# Tuning an antibody against an HxlR family regulator

The target is a bacterial transcriptional regulator of the HxlR family, and the binder is an antibody Fv, made of heavy and light variable domains.

Target sequence: MPTKEVCCPVEVTLKIIGGRWKVLIIHHLLNGTMRFNELQRSLTGITHRTLSRQLREMEMHQLIVRNNFNEIPPRVEYSLSPLGHSLKTILLSMDEWGRKYSAVAK

Starting antibody: VH: QVQLVQSGAEVKKPGSSVKVSCKASGGTFSKLVIHWVRQAPGQGLEYLGYINVYVDLTNYNEKFKGRVTITADKSTSTAYMELSSLRSEDTAVYYCARSLPGSIDSYLDYWGQGTMVTVSS VL: DVVMTQSPLSLPVTLGQPASISCRSSQSPTGNEGNAWFYWFQQRPGQSPRRLIYKASERASGVPDRFSGSGSGTDFTLKISRVEAEDVGVYYCMQLGDLTLTFGQGTKLEIK

Modelled complex:
Amino acid sequence: MPTKEVCCPVEVTLKIIGGRWKVLIIHHLLNGTMRFNELQRSLTGITHRTLSRQLREMEMHQLIVRNNFNEIPPRVEYSLSPLGHSLKTILLSMDEWGRKYSAVAK
Amino acid sequence: QVQLVQSGAEVKKPGSSVKVSCKASGGTFSKLVIHWVRQAPGQGLEYLGYINVYVDLTNYNEKFKGRVTITADKSTSTAYMELSSLRSEDTAVYYCARSLPGSIDSYLDYWGQGTMVTVSS
Amino acid sequence: DVVMTQSPLSLPVTLGQPASISCRSSQSPTGNEGNAWFYWFQQRPGQSPRRLIYKASERASGVPDRFSGSGSGTDFTLKISRVEAEDVGVYYCMQLGDLTLTFGQGTKLEIK
């Protein structure tokens, strides 16, 4: 009964945003631009090395933009690209679904 | 310095297909996003789609979905655009151009020289 | 679908005089971060397009300072402070939407 052809478009989505951290990073960036340390503090348990790797992968997938301002002290900020922002509806749906089950589990 | 060099002009019959190549040099091909744009004689620029070479993902302008296929060959640093079921309206110069992933500054900063495709009955 | 409308479509200009080209978009190209994903291109006769402006107002490398871009929201302008013979050609605005690029229909600049 099941066929892999039905799941191919979802597999593309998972390739791009799969894993624990990428969806959470996008979710935080929906609210605007964030510095690296702000992102790290908002993602409980993530290491500096892991966050750096996630952000680089997301940049290569065209989901985020890294902005380096020449200021003292140096300012580096991350924001969603237009492609990254296009995931908003998906993330809001995931959030709504998760809140429903979180309320039951508590 | 990045250079994009395209394949030569082609004359095609309606109903056939064409495959235009775009060879990149002077940079790291695997880190490029290659865009395809066409221009019918005396007309404006029309976007076809792109390939992100690094992650091997494509996106197509909805107008051309089902007829356009964009691919890349990392071993030859060459991207390809194939347009099928050709009609006379597909007569145009086809351009490739690049961007870099995550870079608002890089969109279409380098262009190929263009490839004339003529579809005649 | 994003629609971009340029005005005028034909622009005859006296050599040495200023020129102004408008582009209106049905959808703002400005991201959450405040940067406009908006670009201007020049196509001289018989040549490939050449990028003039990125981020609505930033001049690309090698572009003369007589070219300037401005605008916000859905309305953008390219200005040439003093038109030169080499400026003959067609000018296009472009923006990045979610996944695809959209061009304006073009403005043909001619010396009269």

The target site is mostly helical. Met60, His61 and Gln62 form one patch and Pro82, Leu83, His85 and Ser86 another, with a strand contributing Ile64 through Asn67. Residues are numbered sequentially along each chain, not by an antibody scheme.

All structures and binding effects here are computed, not measured. Each trial mutates the baseline, meaning the best design so far, and is compared with it.

## Trial 1: heavy Y54V and N59S

What do smaller side chains do in CDR-H2?

Result: The pair is predicted to bind better and becomes the baseline. Heavy Val54 rests against target Met60 as tyrosine did, while heavy position 59 makes no lasting contact either way. Heavy Tyr107 gains a hydrogen bond to target Gln62, and heavy Lys31 no longer sits near the like-charged target Arg56. Both shifts may help, but neither mutation can be credited alone.

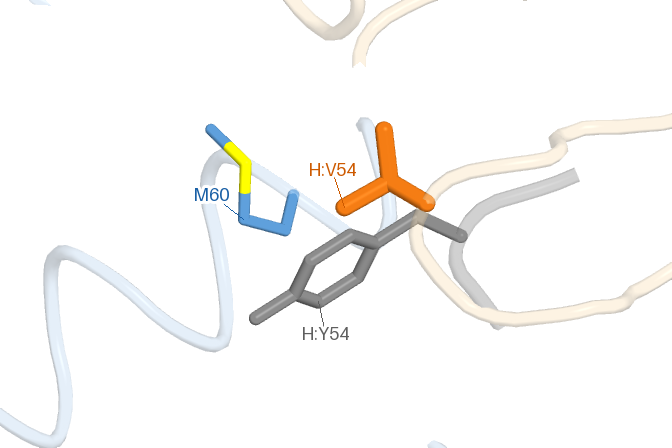
Heavy Y54V beside target Met60, with the old side chain gray, the new one orange and the target blue. Dashes in these pictures mark polar contacts in a single prediction; the discussion ignores those that don't recur across predictions.

## Trial 2: heavy V33T and light N32F

How does a polar threonine in CDR-H1 combine with an aromatic ring in CDR-L1?

Result: The predicted effect is strongly negative. In the baseline, heavy Val33 grazes target Gln62, while light Asn32 hydrogen-bonds to the backbone of target Leu29 and Leu30 and leans on His85. Phenylalanine's side chain cannot make those bonds, but the variant has no reliable pose, so the cause is uncertain.

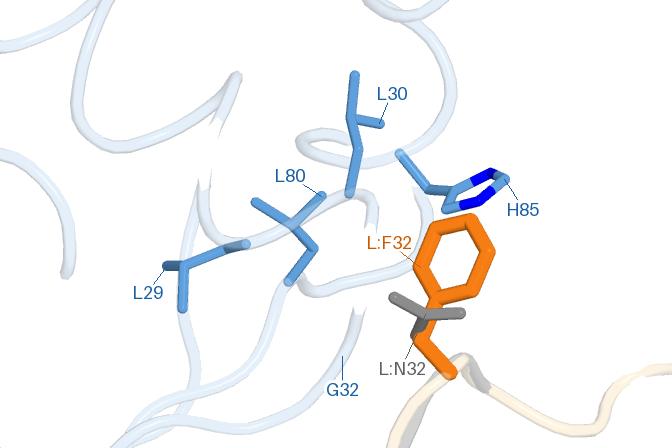
Light N32F laid onto the baseline pose, near target Leu29, Leu30 and His85.

## Trial 3: heavy G102M

What happens when a CDR-H3 glycine acquires a long, flexible side chain?

Result: The mutation is predicted to weaken binding. Heavy Gly102 only brushes target Glu59, Gln62, Ile64 and Val65, whereas methionine packs against Gln62, Ile64 and Ser81. Light Glu33 also reaches target Asn67, but light Trp37 loses target Ser81 and Pro82. The added bulk may disturb neighboring packing.

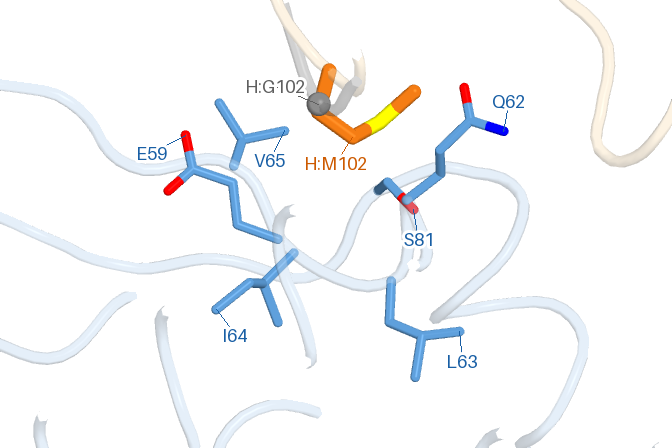
Heavy G102M among target Glu59, Gln62, Ile64, Val65 and Ser81.

## Trial 4: heavy V33S

Can serine stand in for valine in CDR-H1?

Result: This variant is far inferior by the score and cannot be placed confidently on the target. Heavy Val33's faint contact with target Gln62 does not explain so large an effect. Valine may instead support the antibody's own loops.

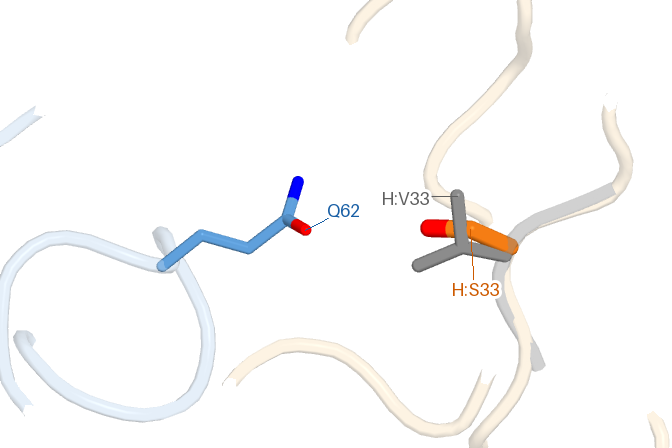
Heavy V33S superimposed on the baseline pose, beside target Gln62.

## Trial 5: light N32R

How does arginine compare with asparagine in CDR-L1?

Result: It is predicted to bind worse. Light Arg32 keeps the hydrogen bond to target Leu30's backbone and the contact with His85, but drops the bond to Leu29. Heavy Val55 gains a backbone hydrogen bond to target Lys15. Asparagine's short amide seems the better match for this stretch of target backbone.

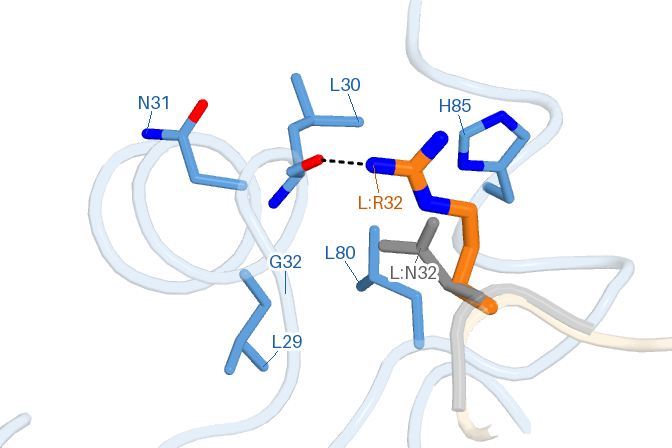
Light N32R with target Leu29, Leu30 and His85.

## Trial 6: heavy P101R

What follows from trading a CDR-H3 proline for arginine?

Result: The trade is computed to be highly unfavorable. Either residue lies against target Met60. Heavy Val33 and Asn52 now pack against target Gln62, but heavy Tyr107 loses its hydrogen bond there, and light Leu99 leaves target Leu83. Proline's rigid ring may be holding the loop in shape.

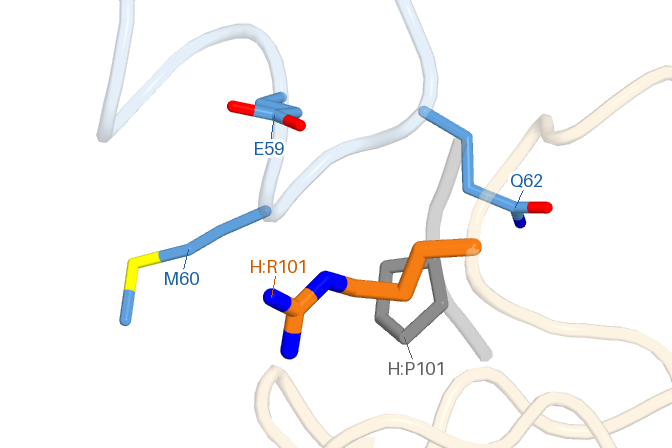
Heavy P101R near target Glu59, Met60 and Gln62.

## Trial 7: heavy G102V and light D98V

How does a valine in each CDR3 fare?

Result: The pair is predicted to bind much worse, and no dependable pose emerges. In the baseline, heavy Gly102 skims the target around Glu59 and Ile64, and light Asp98 sits against target Ser86. Crowding at the first spot or lost polarity at the second could be responsible.

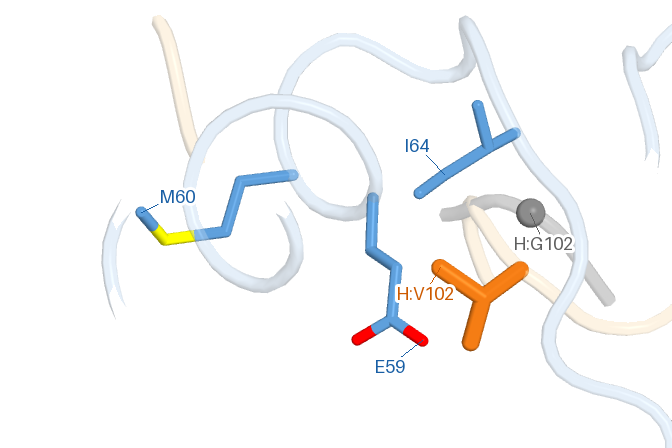
Heavy G102V with target Glu59, Met60 and Ile64.

## Trial 8: heavy G102L and light L99Q

What if CDR-H3 gains a leucine while CDR-L3 gives one up?

Result: This is predicted to weaken binding sharply, and the pose is unresolved. Leucine adds bulk where heavy Gly102 lies close to the target, and glutamine puts a polar group where light Leu99 meets the hydrophobic target Leu83. Either could be costly.

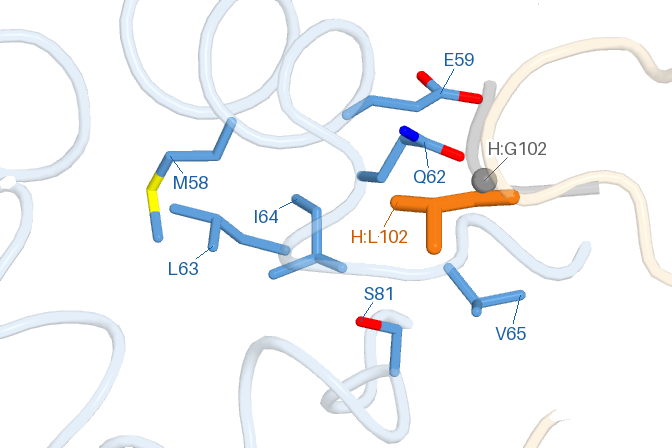
Heavy G102L laid onto the baseline pose, among target Glu59, Gln62, Ile64 and Val65.

## Trial 9: light W37F and L99F

How do phenylalanines perform in place of a larger and a smaller residue?

Result: The pair is computed to be favorable and joins the baseline. Light Phe37 retains tryptophan's contacts with target Val65 and Pro82, though not Ser81, and light Phe99 takes over against target Leu83. Heavy Gly102 now makes backbone-to-backbone hydrogen bonds with target Glu59 and Arg66, and light Asn35 bonds to target Asn67. Together, the mutations may let CDR-H3 settle more closely.

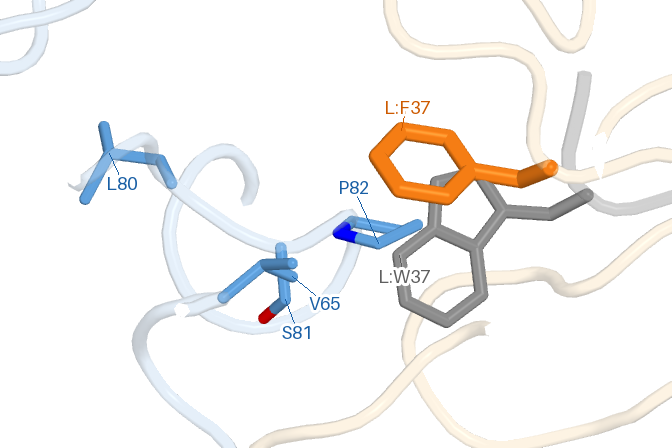
Light W37F beside target Val65, Ser81 and Pro82.

## Trial 10: heavy V55Y

Does tyrosine suit this CDR-H2 position?

Result: The predicted effect is negative. Like valine, heavy Tyr55 contacts target Met60 and His61. Heavy Lys31 picks up target Met60, while target Gln62 gains packing from heavy Val33 and swaps its hydrogen bond from heavy Tyr107 to heavy Asn52. These contacts offer no clear explanation.

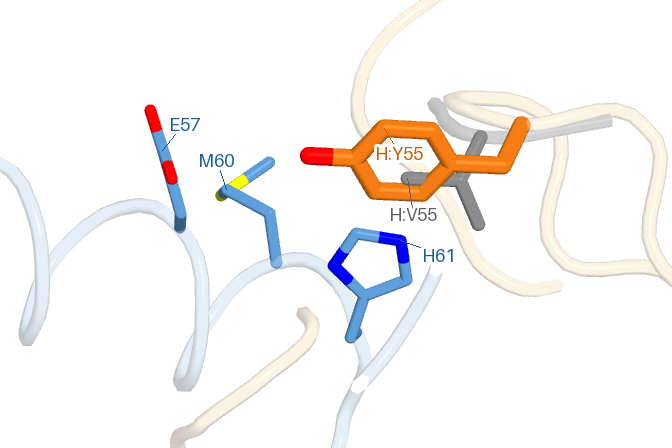
Heavy V55Y near target Glu57, Met60 and His61.

## Trial 11: heavy V54E and light F37W

What comes of adding a charge to CDR-H2 while restoring the CDR-L1 tryptophan?

Result: The variant is predicted to bind far worse. Heavy Glu54 still touches target Met60, and light Trp37 adds target Ser81 to Val65 and Pro82. However, heavy Gly102 loses its backbone bonds, and heavy Tyr107 its bond to target Gln62. Glutamate may suit the nonpolar methionine poorly, or tryptophan may keep CDR-H3 from seating.

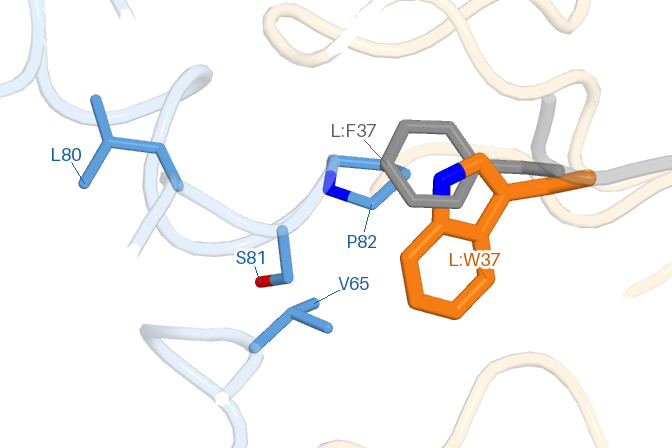
Light F37W beside target Val65, Ser81 and Pro82.

## Trial 12: heavy Y50L and light L96W

What if CDR-H2 loses an aromatic residue and CDR-L3 gains one?

Result: The combination is inferior by the score. Heavy Leu50, like tyrosine, only grazes target Gln62. Light Trp96 keeps leucine's contact with target Pro82 and spreads onto Gln62, Val65 and Ser81. Broader contact is evidently no guarantee of a better fit, and the cause stays unclear.

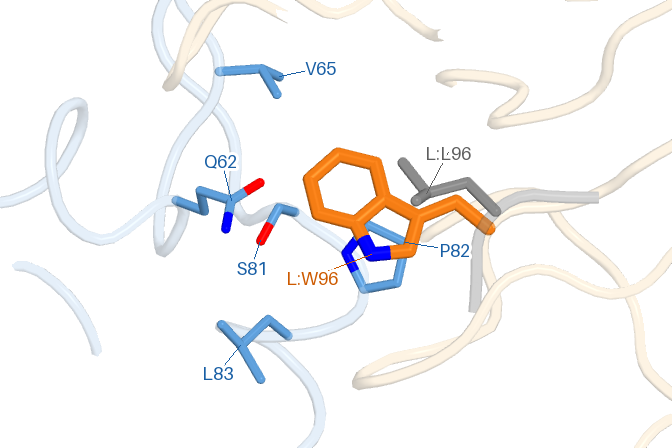
Light L96W among target Gln62, Val65, Ser81 and Pro82.

## Trial 13: heavy Y50T

Can threonine replace that same tyrosine?

Result: The mutation is computed to be unfavorable. Heavy position 50 loses its slight touch on target Gln62, which heavy Val33 now packs against. Both variants lacking this tyrosine fall behind, so its ring may help shape the binding surface.

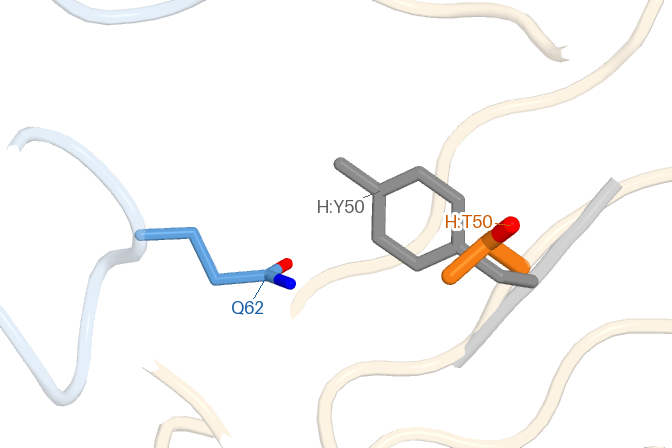
Heavy Y50T near target Gln62.

## Trial 14: heavy G102D and light D98L

What does moving a negative charge from CDR-L3 to CDR-H3 do?

Result: It is predicted to weaken binding greatly, leaving no trustworthy pose. Aspartate at heavy position 102 could disrupt glycine's backbone bonds to target Glu59 and Arg66, or repel Glu59. Replacing light Asp98, which lies against target Pro82 and Ser86, may also contribute.

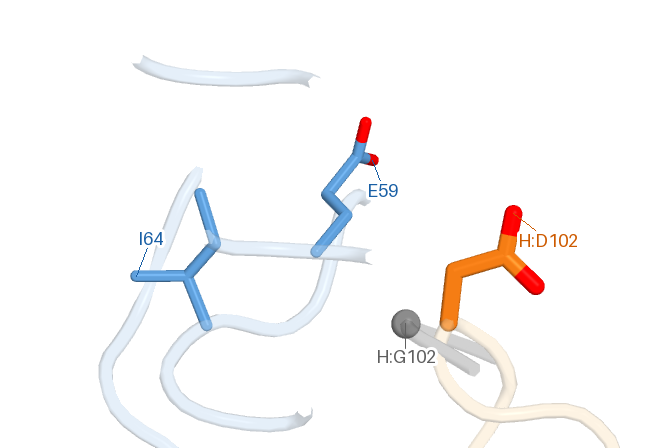
Heavy G102D with target Glu59 and Ile64.

## Trial 15: light G31Y

How does a CDR-L1 glycine respond to becoming tyrosine?

Result: The mutation is predicted to strengthen binding and is carried forward. Light Gly31 has no stable target contact, whereas tyrosine lies against target Pro82 and His85, both natural partners for an aromatic ring. That packing appears to outweigh the lost hydrogen bonds from heavy Tyr107 to target Gln62 and from light Asn35 to target Asn67 and Ser79.

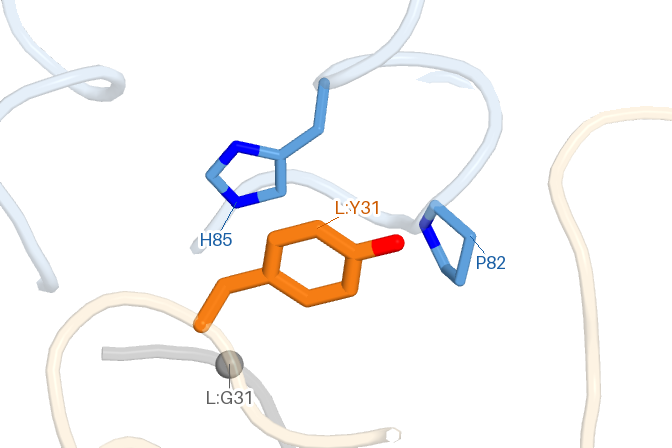
Light G31Y beside target Pro82 and His85.

## The resulting design

The best design overall carries heavy Y54V and N59S with light G31Y, W37F and L99F. It is predicted to bind far better than the start, with a confidently modelled interface.

Final antibody: VH: QVQLVQSGAEVKKPGSSVKVSCKASGGTFSKLVIHWVRQAPGQGLEYLGYINVVVDLTSYNEKFKGRVTITADKSTSTAYMELSSLRSEDTAVYYCARSLPGSIDSYLDYWGQGTMVTVSS VL: DVVMTQSPLSLPVTLGQPASISCRSSQSPTYNEGNAFFYWFQQRPGQSPRRLIYKASERASGVPDRFSGSGSGTDFTLKISRVEAEDVGVYYCMQLGDFTLTFGQGTKLEIK

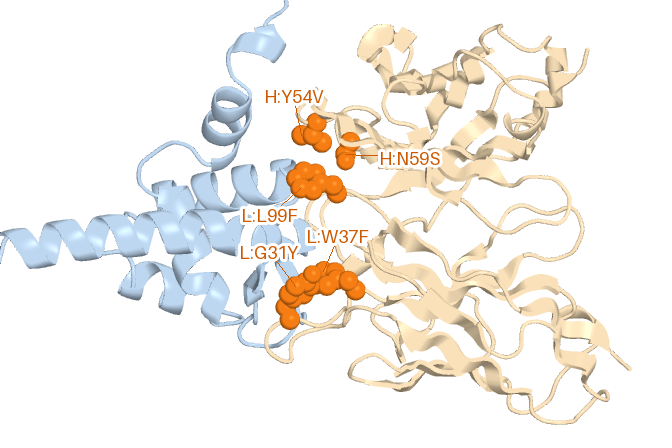
The whole final complex, with the target pale blue, the antibody pale orange and side chains that differ from the start as orange spheres.

## What this target wants

The predictions favor compact, nonpolar residues around target Met60, supplied by heavy Val54, Val55 and Pro101. They also favor heavy Tyr50 beside target Gln62, and glycine at heavy position 102, whose backbone bonds to target Glu59 and Arg66.

On the light chain, they favor aromatic rings over target Val65, Pro82, Leu83 and His85: light Tyr31, plus Phe37 and Phe99 as a pair. Light Asn32 provides a short amide for bonding to target Leu30's backbone.

The predictions argue against serine at heavy position 33, tyrosine at heavy 55, and arginine at heavy 101 or light 32. Every variant that replaces heavy Gly102 also falls behind, though only methionine is tested alone.